The target was a DUF465 domain-containing protein from Acidithiobacillaceae.

Target sequence: MNDTDRQARIHHLQNRRHALLQRREQRGAPVASIDMELNVVRSELQALYEVGRLQAPHRATQHGFPLQSRG

Starting nanobody, numbered sequentially along the chain: EVQLVESGGGLVKPGGSLRLSCAASGFTFSNYIMAWFRQAPGKEREFVSAIGELGVTVYARSVKGRFTISRDNAKNSLYLQMNSLRAEDTAVYYCAAWDGGYDSDSDSSFQYWGQGTLVTVSS

Predicted structure:
């Protein structure tokens, strides 16, 4: 995955997260379903952010991934 | 042209196991977030599990520890290993895909859906 593609996916997921949060505030919203979709979106965003951090200078770790392994 | 085809559903006794498969075609599978949803009769569709393009997994609380989602990008396939099945797991199970790209016109993250496979957990 190149950086342009990664950034575009981050932007799309950020917009999706915003839309889900707005829907969640509406009366009668299916909160359980929305919260599960938010969990998926947040978990993927975290993974995409971490790919960017591993590719940056001075962010290497001694023993592989320094990542949060669960979202 | 996008197709998601589920298989592996059936009748199983409580405590038993099933493995669901979803064969995908018509899109670049490795670039998609893939998920399982289920719908019991008379109930709203509910989220079961998802796996991201980078392999991060998410589970509904009701299935965590009993179900395992996985993907094989070389085979364009998504799997759900279901263990310790309960009557409450009885539902039609759907494979779903979120296109991961620039198309954000949908009201849902998951734009493509299979036809479903029936899982019945009964004595």
């Amino acid at each position: 995955m190149n950086d342009t593609d990664r950034q575009a996916r981050i932007h799309h997921l950020q917009n999706r997260r915003h839309a889900l949060l707005q829907r969640r505030e509406q009366r009668g919203a299916p909160v359980a379903s929305i919260d599960m979709e938010l969990n998926v979106v947040r978990s993927e965003l975290q993974a995409l952010y971490e790919v960017g951090r591993l590719q940056a200078p001075h962010r290497a770790t001694q023993h592989g991934f320094p990542l949060q392994s669960r979202g | 042209e996008v197709q998601l085809v589920e298989s592996g559903g059936g009748l199983v006794k409580p405590g038993g196991s099933l493995r669901l498969s979803c064969a995908a075609s018509g899109f670049t599978f490795s670039n998609y977030i893939m998920a399982w949803f289920r719908q019991a009769p008379g109930k709203e569709r509910e989220f079961v599990s998802a796996i991201g393009e980078l392999g991060v997994t998410v589970y509904a609380r009701s299935v965590k520890g009993r179900f395992t989602i996985s993907r094989d990008n070389a085979k364009n396939s998504l799997y759900l290993q279901m263990n310790s099945l309960r009557a409450e797991d009885t539902a039609v199970y759907y494979c779903a895909a979120w296109d991961g790209g620039y198309d954000s016109d949908s009201d849902s993250s998951f734009q493509y859906w299979g036809q479903g496979t029936l899982v019945t957990v009964s004595s």

Nothing was measured in a laboratory; every structure and outcome was a computed prediction.

The first candidate carried A50V in CDR2: a probable impairment of binding relative to the starting design. The binder's A50 had only grazed target V40, and with valine there the nanobody could not be placed with confidence. There may have been too little room for a branched side chain. The starting design remained the incumbent, the best design so far.

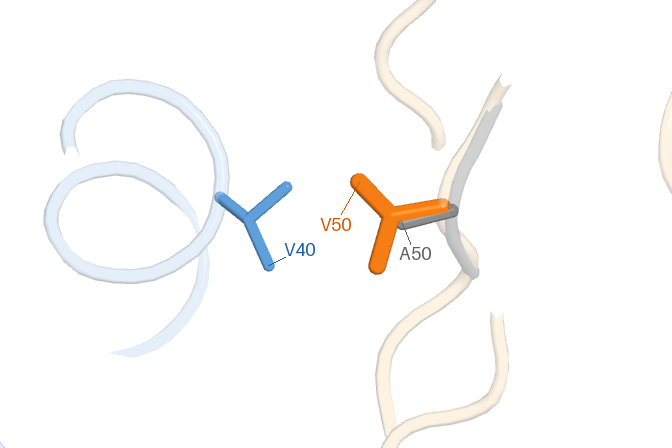
A50V laid onto the earlier pose beside target V40, with the old side chain gray, the new one orange and the target blue. In every panel, a dashed line is a polar contact in that particular model; a bond that most other predictions lack is treated as absent in the text.

What L54H and G100Y produced together was weaker predicted binding. The binder's L54 had rested against target A47 and L48, while G100 in CDR3 had skimmed target R9. No reliable pose emerged. A more polar histidine may have suited that hydrophobic patch poorly, or tyrosine may have been too bulky, but the two effects could not be separated.

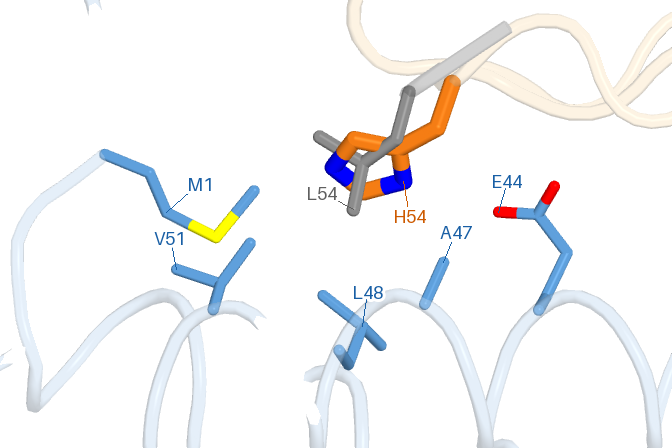
L54H with target M1, E44, A47, L48 and V51.

E53I was evaluated next, and the resulting nanobody was predicted to bind far more tightly than the incumbent. In CDR2, E53 had formed a salt bridge with target R9 but also lay near the negative charge of target E44. Isoleucine gave up the bridge, kept the packing against R9 and the backbone hydrogen bond to E44, and reached target M1. Relief of charge repulsion plausibly outweighed the lost ion pair. This candidate became the incumbent.

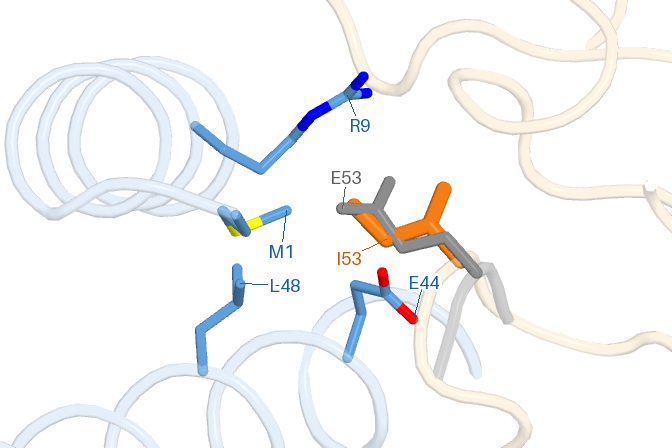
E53I with target M1, R9, E44 and L48.

Y102G with S109D, both in CDR3: probably a large impairment. The binder's Y102 had lain against target A8, R9 and H12, with a backbone hydrogen bond to H12, and S109 had hydrogen-bonded to target R16 and E37. The candidate had no dependable pose. Removing the ring and putting an acid near E37 were both plausible causes.

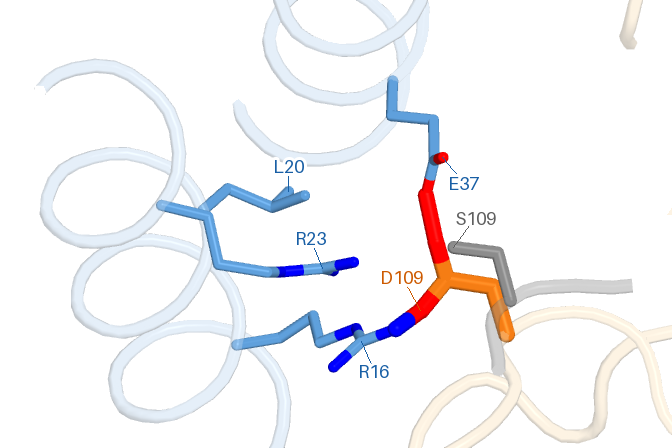
S109D with target R16, L20, R23 and E37.

The CDR3 swaps G101R and D107E produced tighter predicted binding. Where glycine had only brushed target H12, R101 packed against target R9 despite their like charges. The binder's D107 had made a backbone hydrogen bond to target R16, whereas E107 made one to target R23 and added a salt bridge to it, perhaps through its longer reach. Elsewhere, binder V56 gained packing with target A47, and binder Y102 lost its packing with H12. Neither swap could be credited alone, and both were carried forward.

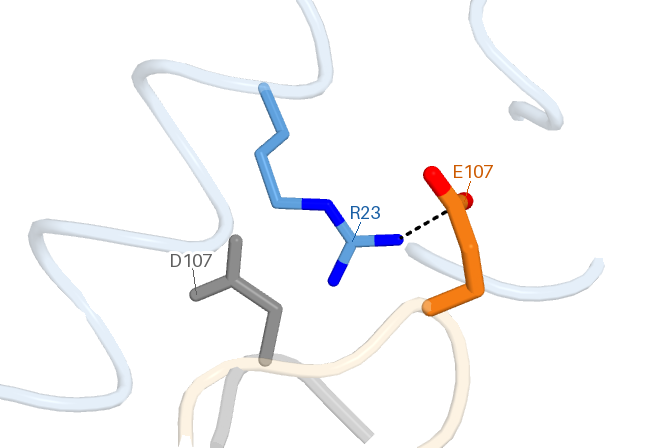
D107E beside target R23, with the old binder laid onto the new pose.

The next candidate combined G100V and R101Y, and it was computed to be a tighter binder than the incumbent. G100 had scarcely met target H12, but valine nestled against target R9, H12 and L13. Y101 packed against target A8, R9 and H12 and hydrogen-bonded to target D5. Covering this helix face while removing a positive charge beside R9 probably explained the joint gain, which came even though binder E107 lost its salt bridge with target R23. Both swaps entered the incumbent.

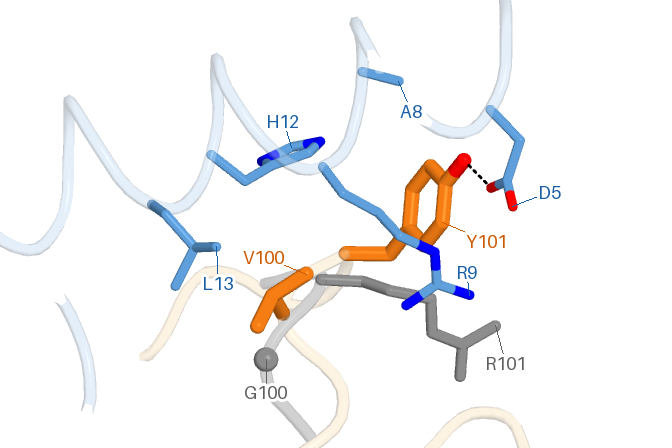
R101Y and G100V with target D5, A8, R9, H12 and L13.

V56E in CDR2: probably a wash. Glutamate lay against target A47 as valine had, and the binder's framework residue F37 picked up packing with target M36. Position 56 may have been exposed enough to leave a charge in solvent. The incumbent kept its valine.

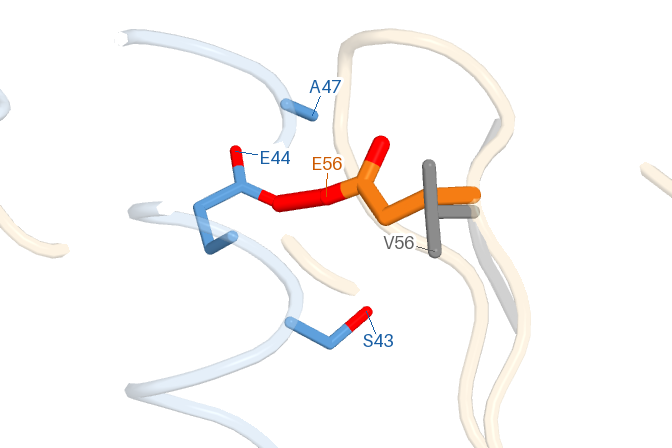
V56E with target S43, E44 and A47.

What V56T and S109Y produced was much weaker predicted binding. Threonine preserved the contact with target A47. Tyrosine packed against target R16, L20 and E37 but gave up the serine's hydrogen bonds to R16 and E37, including a backbone bond to E37. Binder V100 gained a backbone hydrogen bond to target H12, while binder I53 parted from target M1. The lost polar bonds were the likelier cause, although neither swap was tested alone.

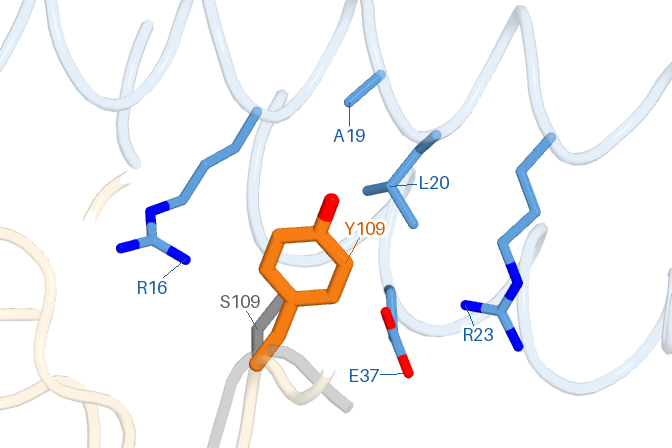
S109Y with target R16, A19, L20, R23 and E37.

I33K and Y59G were evaluated together, and the result was a far looser predicted binder than the incumbent. I33 in CDR1 had leaned on target E44, and Y59 in CDR2 had made only glancing contact with target M36. Lysine might seem a natural partner for E44, but no trustworthy pose was found to show such a pairing. Burying a charge or loosening the backbone with glycine could each have been costly.

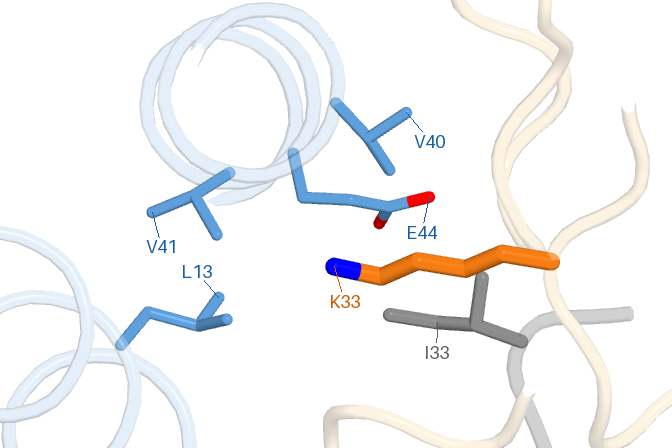
I33K with target L13, V40, V41 and E44.

I53V in CDR2: probably no real change in binding. The smaller side chain lost the packing against target M1 and R9, while the backbone hydrogen bond to target E44 survived. This suggested that the earlier gain at position 53 owed more to removing the acid than to isoleucine's reach. The incumbent retained I53.

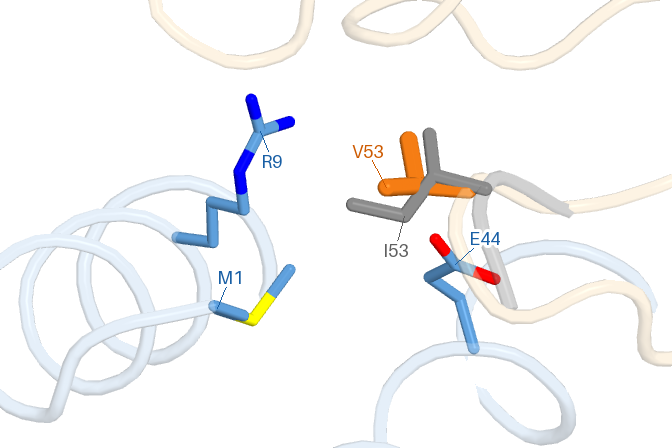
I53V with target M1, R9 and E44.

Together, G52N and S109Q produced far weaker predicted binding. G52 in CDR2 had just touched target E44, and binder S109 had held target R16 and E37 through hydrogen bonds. Both swaps added bulk where space may have been short, but without a reliable pose the cause stayed uncertain.

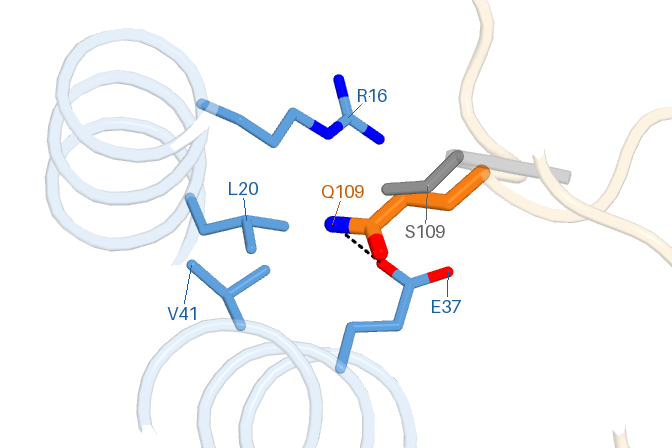
S109Q with target R16, L20, E37 and V41.

S108R in CDR3 came next, and this candidate was modelled as a much looser binder than the incumbent. Serine had only brushed target R16 and E37. R108 made a backbone hydrogen bond to R16, as did binder S106, and binder N31 gained a hydrogen bond to target R9. However, the neighbouring S109 lost its backbone bond to E37, so the long side chain may have shifted the loop unfavorably.

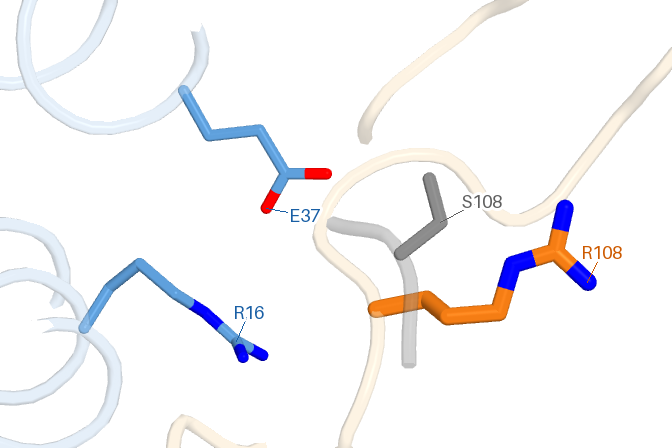
S108R with target R16 and E37.

Y101S: a probable impairment, and a large one. The tyrosine's hydrogen bond to target D5 and its packing against target A8, R9 and H12 gave way to a backbone hydrogen bond to H12. Binder D103 gained packing and a hydrogen bond with target N15, and binder N31 exchanged its backbone bond to target R9 for another hydrogen bond. These additions apparently could not replace the ring's broad contact.

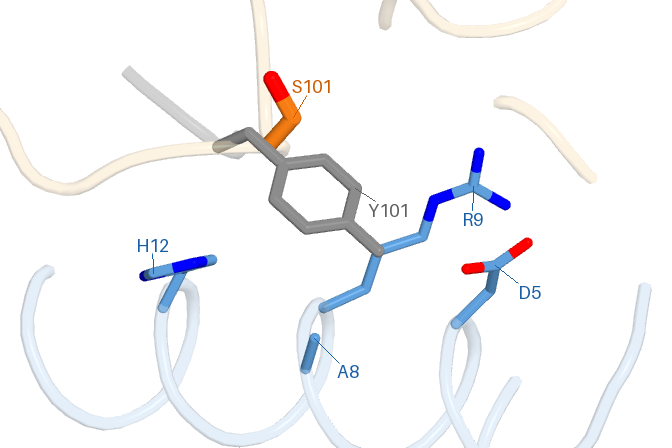
Y101S with target D5, A8, R9 and H12.

What I53V and Y101G produced was a steep fall in predicted binding. V53 kept its packing with target R9 and its backbone bond to target E44, but G101 hardly reached target H12, and binder W98 lost its packing with target L13. Because I53V alone had made little difference, removal of the tyrosine was the likely cause.

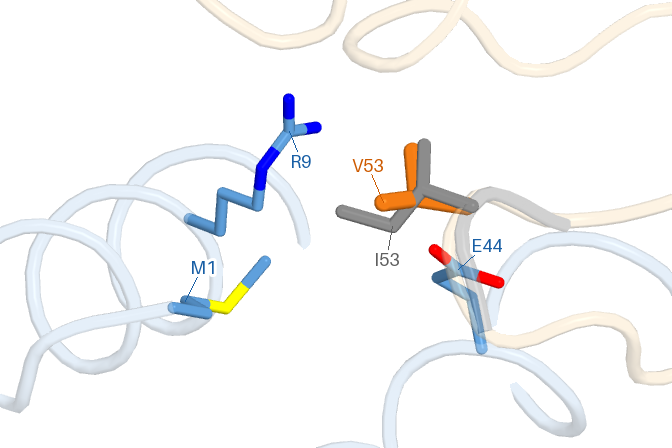
I53V beside target M1, R9 and E44.

The pair W98E and Y101N was evaluated, and the candidate was expected to bind far more loosely than the incumbent. W98 in CDR3 had spanned target L13, R16, V40 and V41, while Y101 had covered target A8, R9 and H12. With both rings replaced by smaller polar groups, no convincing pose remained. An acid was probably a poor match for the tryptophan's largely hydrophobic site, though that swap was not tested alone.

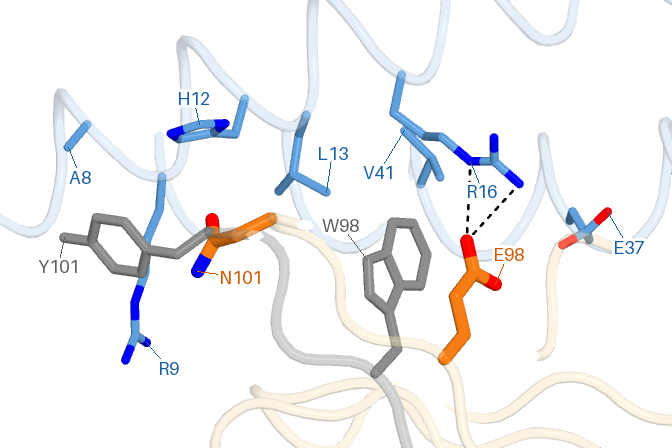
W98E and Y101N with target A8, R9, H12, L13, R16, E37 and V41.

S108E: probably a severe impairment. Binder residues S106, E107 and E108 each gained a backbone hydrogen bond to target R16, and binder N31 gained a hydrogen bond to target R9, yet S109 again lost its backbone bond to target E37. Since opposite charges at position 108 fared alike, side-chain size or loop shape was a better explanation than the sign of the charge.

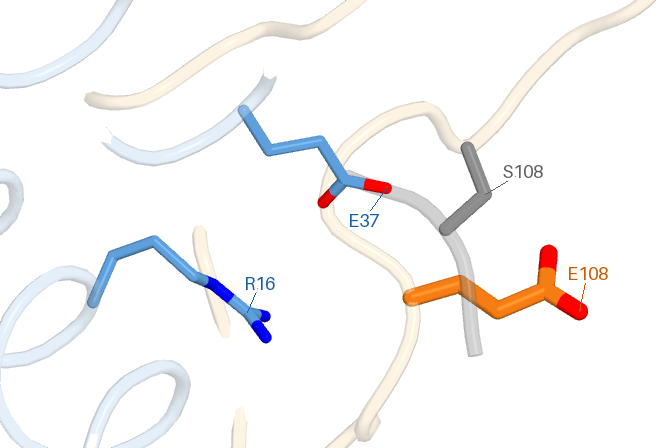
S108E with target R16 and E37.

The CDR2 swap V58K produced weaker predicted binding. Valine had sat against target N39 and V40, whereas lysine hydrogen-bonded to N39 and lay against target S43. Binder A50 also lost its packing with V40, and binder I53 with target M1. Binder F37 gained contact with target M36, and binder N31 altered its bonding to target R9. Uncovering the hydrophobic V40 may have cost more than the new contacts returned.

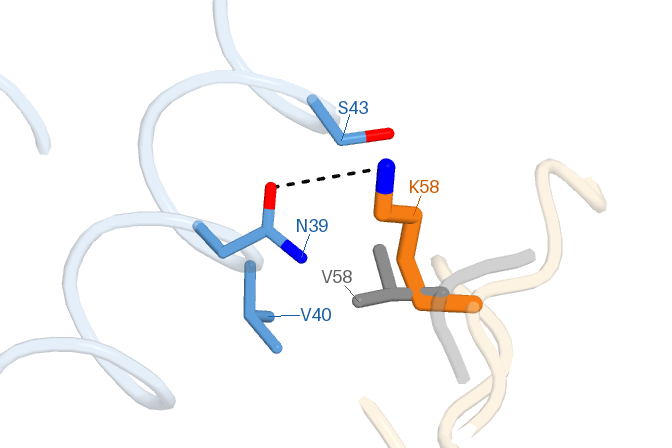
V58K with target N39, V40 and S43.

With Y59M, the nanobody was predicted to bind about as tightly as the incumbent. Tyrosine had only skimmed target M36, and methionine made no consistent contact, although binder F37 now packed against M36. The position appeared peripheral to the interface, and the swap was not kept.

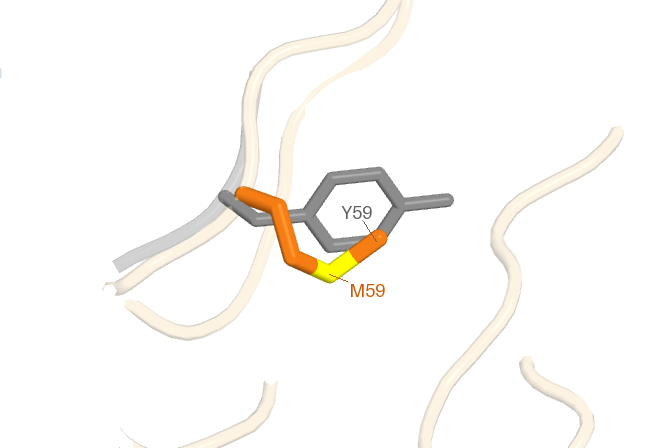
Y59M, with no target residue near enough to be drawn.

Y101N on its own: a probable impairment. Like serine, asparagine made a backbone hydrogen bond to target H12 but lost the bond to target D5 and the packing along target A8, R9 and H12. Binder N31 again changed its bonding to R9, and binder I53 left target M1. The penalty was smaller than with serine, a difference the contacts did not clearly explain. It was also smaller than with W98E added, which suggested that the tryptophan mattered in its own right.

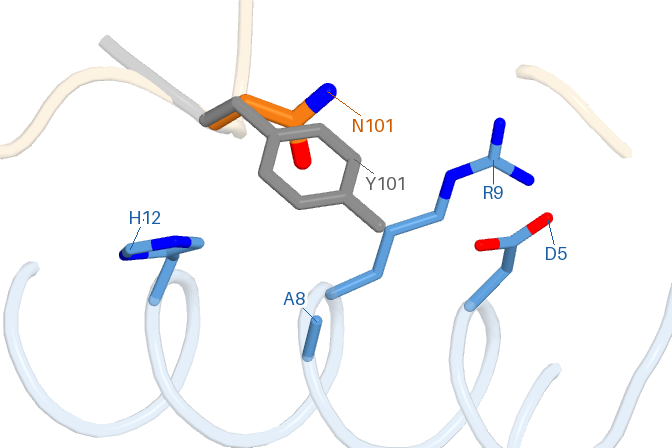
Y101N with target D5, A8, R9 and H12.

The best design overall was the incumbent formed when G100V and R101Y were accepted. It differed from the start by E53I, G100V, G101Y and D107E, had a confidently modelled interface, and was predicted to bind far more tightly.

Final sequence: EVQLVESGGGLVKPGGSLRLSCAASGFTFSNYIMAWFRQAPGKEREFVSAIGILGVTVYARSVKGRFTISRDNAKNSLYLQMNSLRAEDTAVYYCAAWDVYYDSDSESSFQYWGQGTLVTVSS

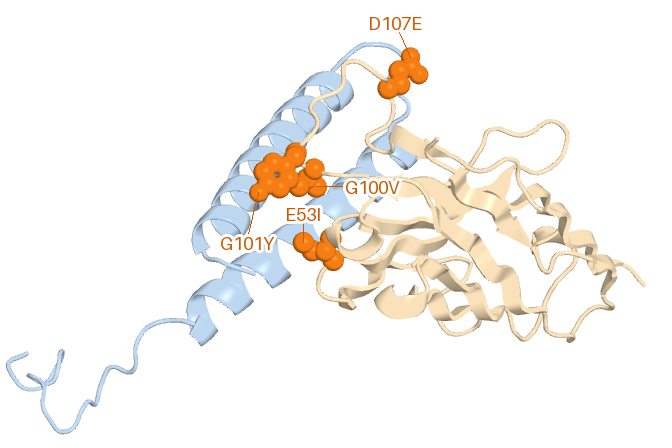
The whole final complex, with the target pale blue, the binder pale orange and the side chains that differ from the start as orange spheres.

Against this target, the predictions favored a CDR3 that covered the helical surface with aromatic and hydrophobic side chains. W98 bridged target L13, R16, V40 and V41, V100 lay against target R9, H12 and L13, and Y101 covered target A8, R9 and H12 while bonding to D5. The evidence was most direct for Y101, where both smaller polar replacements lowered predicted binding. Further along the loop, the predictions favored serine at 108 and at 109, the latter hydrogen-bonding to target R16 and E37. Binder E107 reached target R23, but swaps at 100, 107 and 109 were only ever judged in pairs.

In CDR2, the predictions favored an uncharged, branched residue at 53, either isoleucine or valine, near target E44, along with a small A50 and a hydrophobic V58 over target V40. Binder I33, F47 and L54 supplied further packing, while positions 56 and 59 tolerated glutamate and methionine respectively. The changes to avoid were an acid at 53, added bulk at 50, lysine at 58, a long charged side chain at 108, and loss of the ring at 101 or, probably, at 98.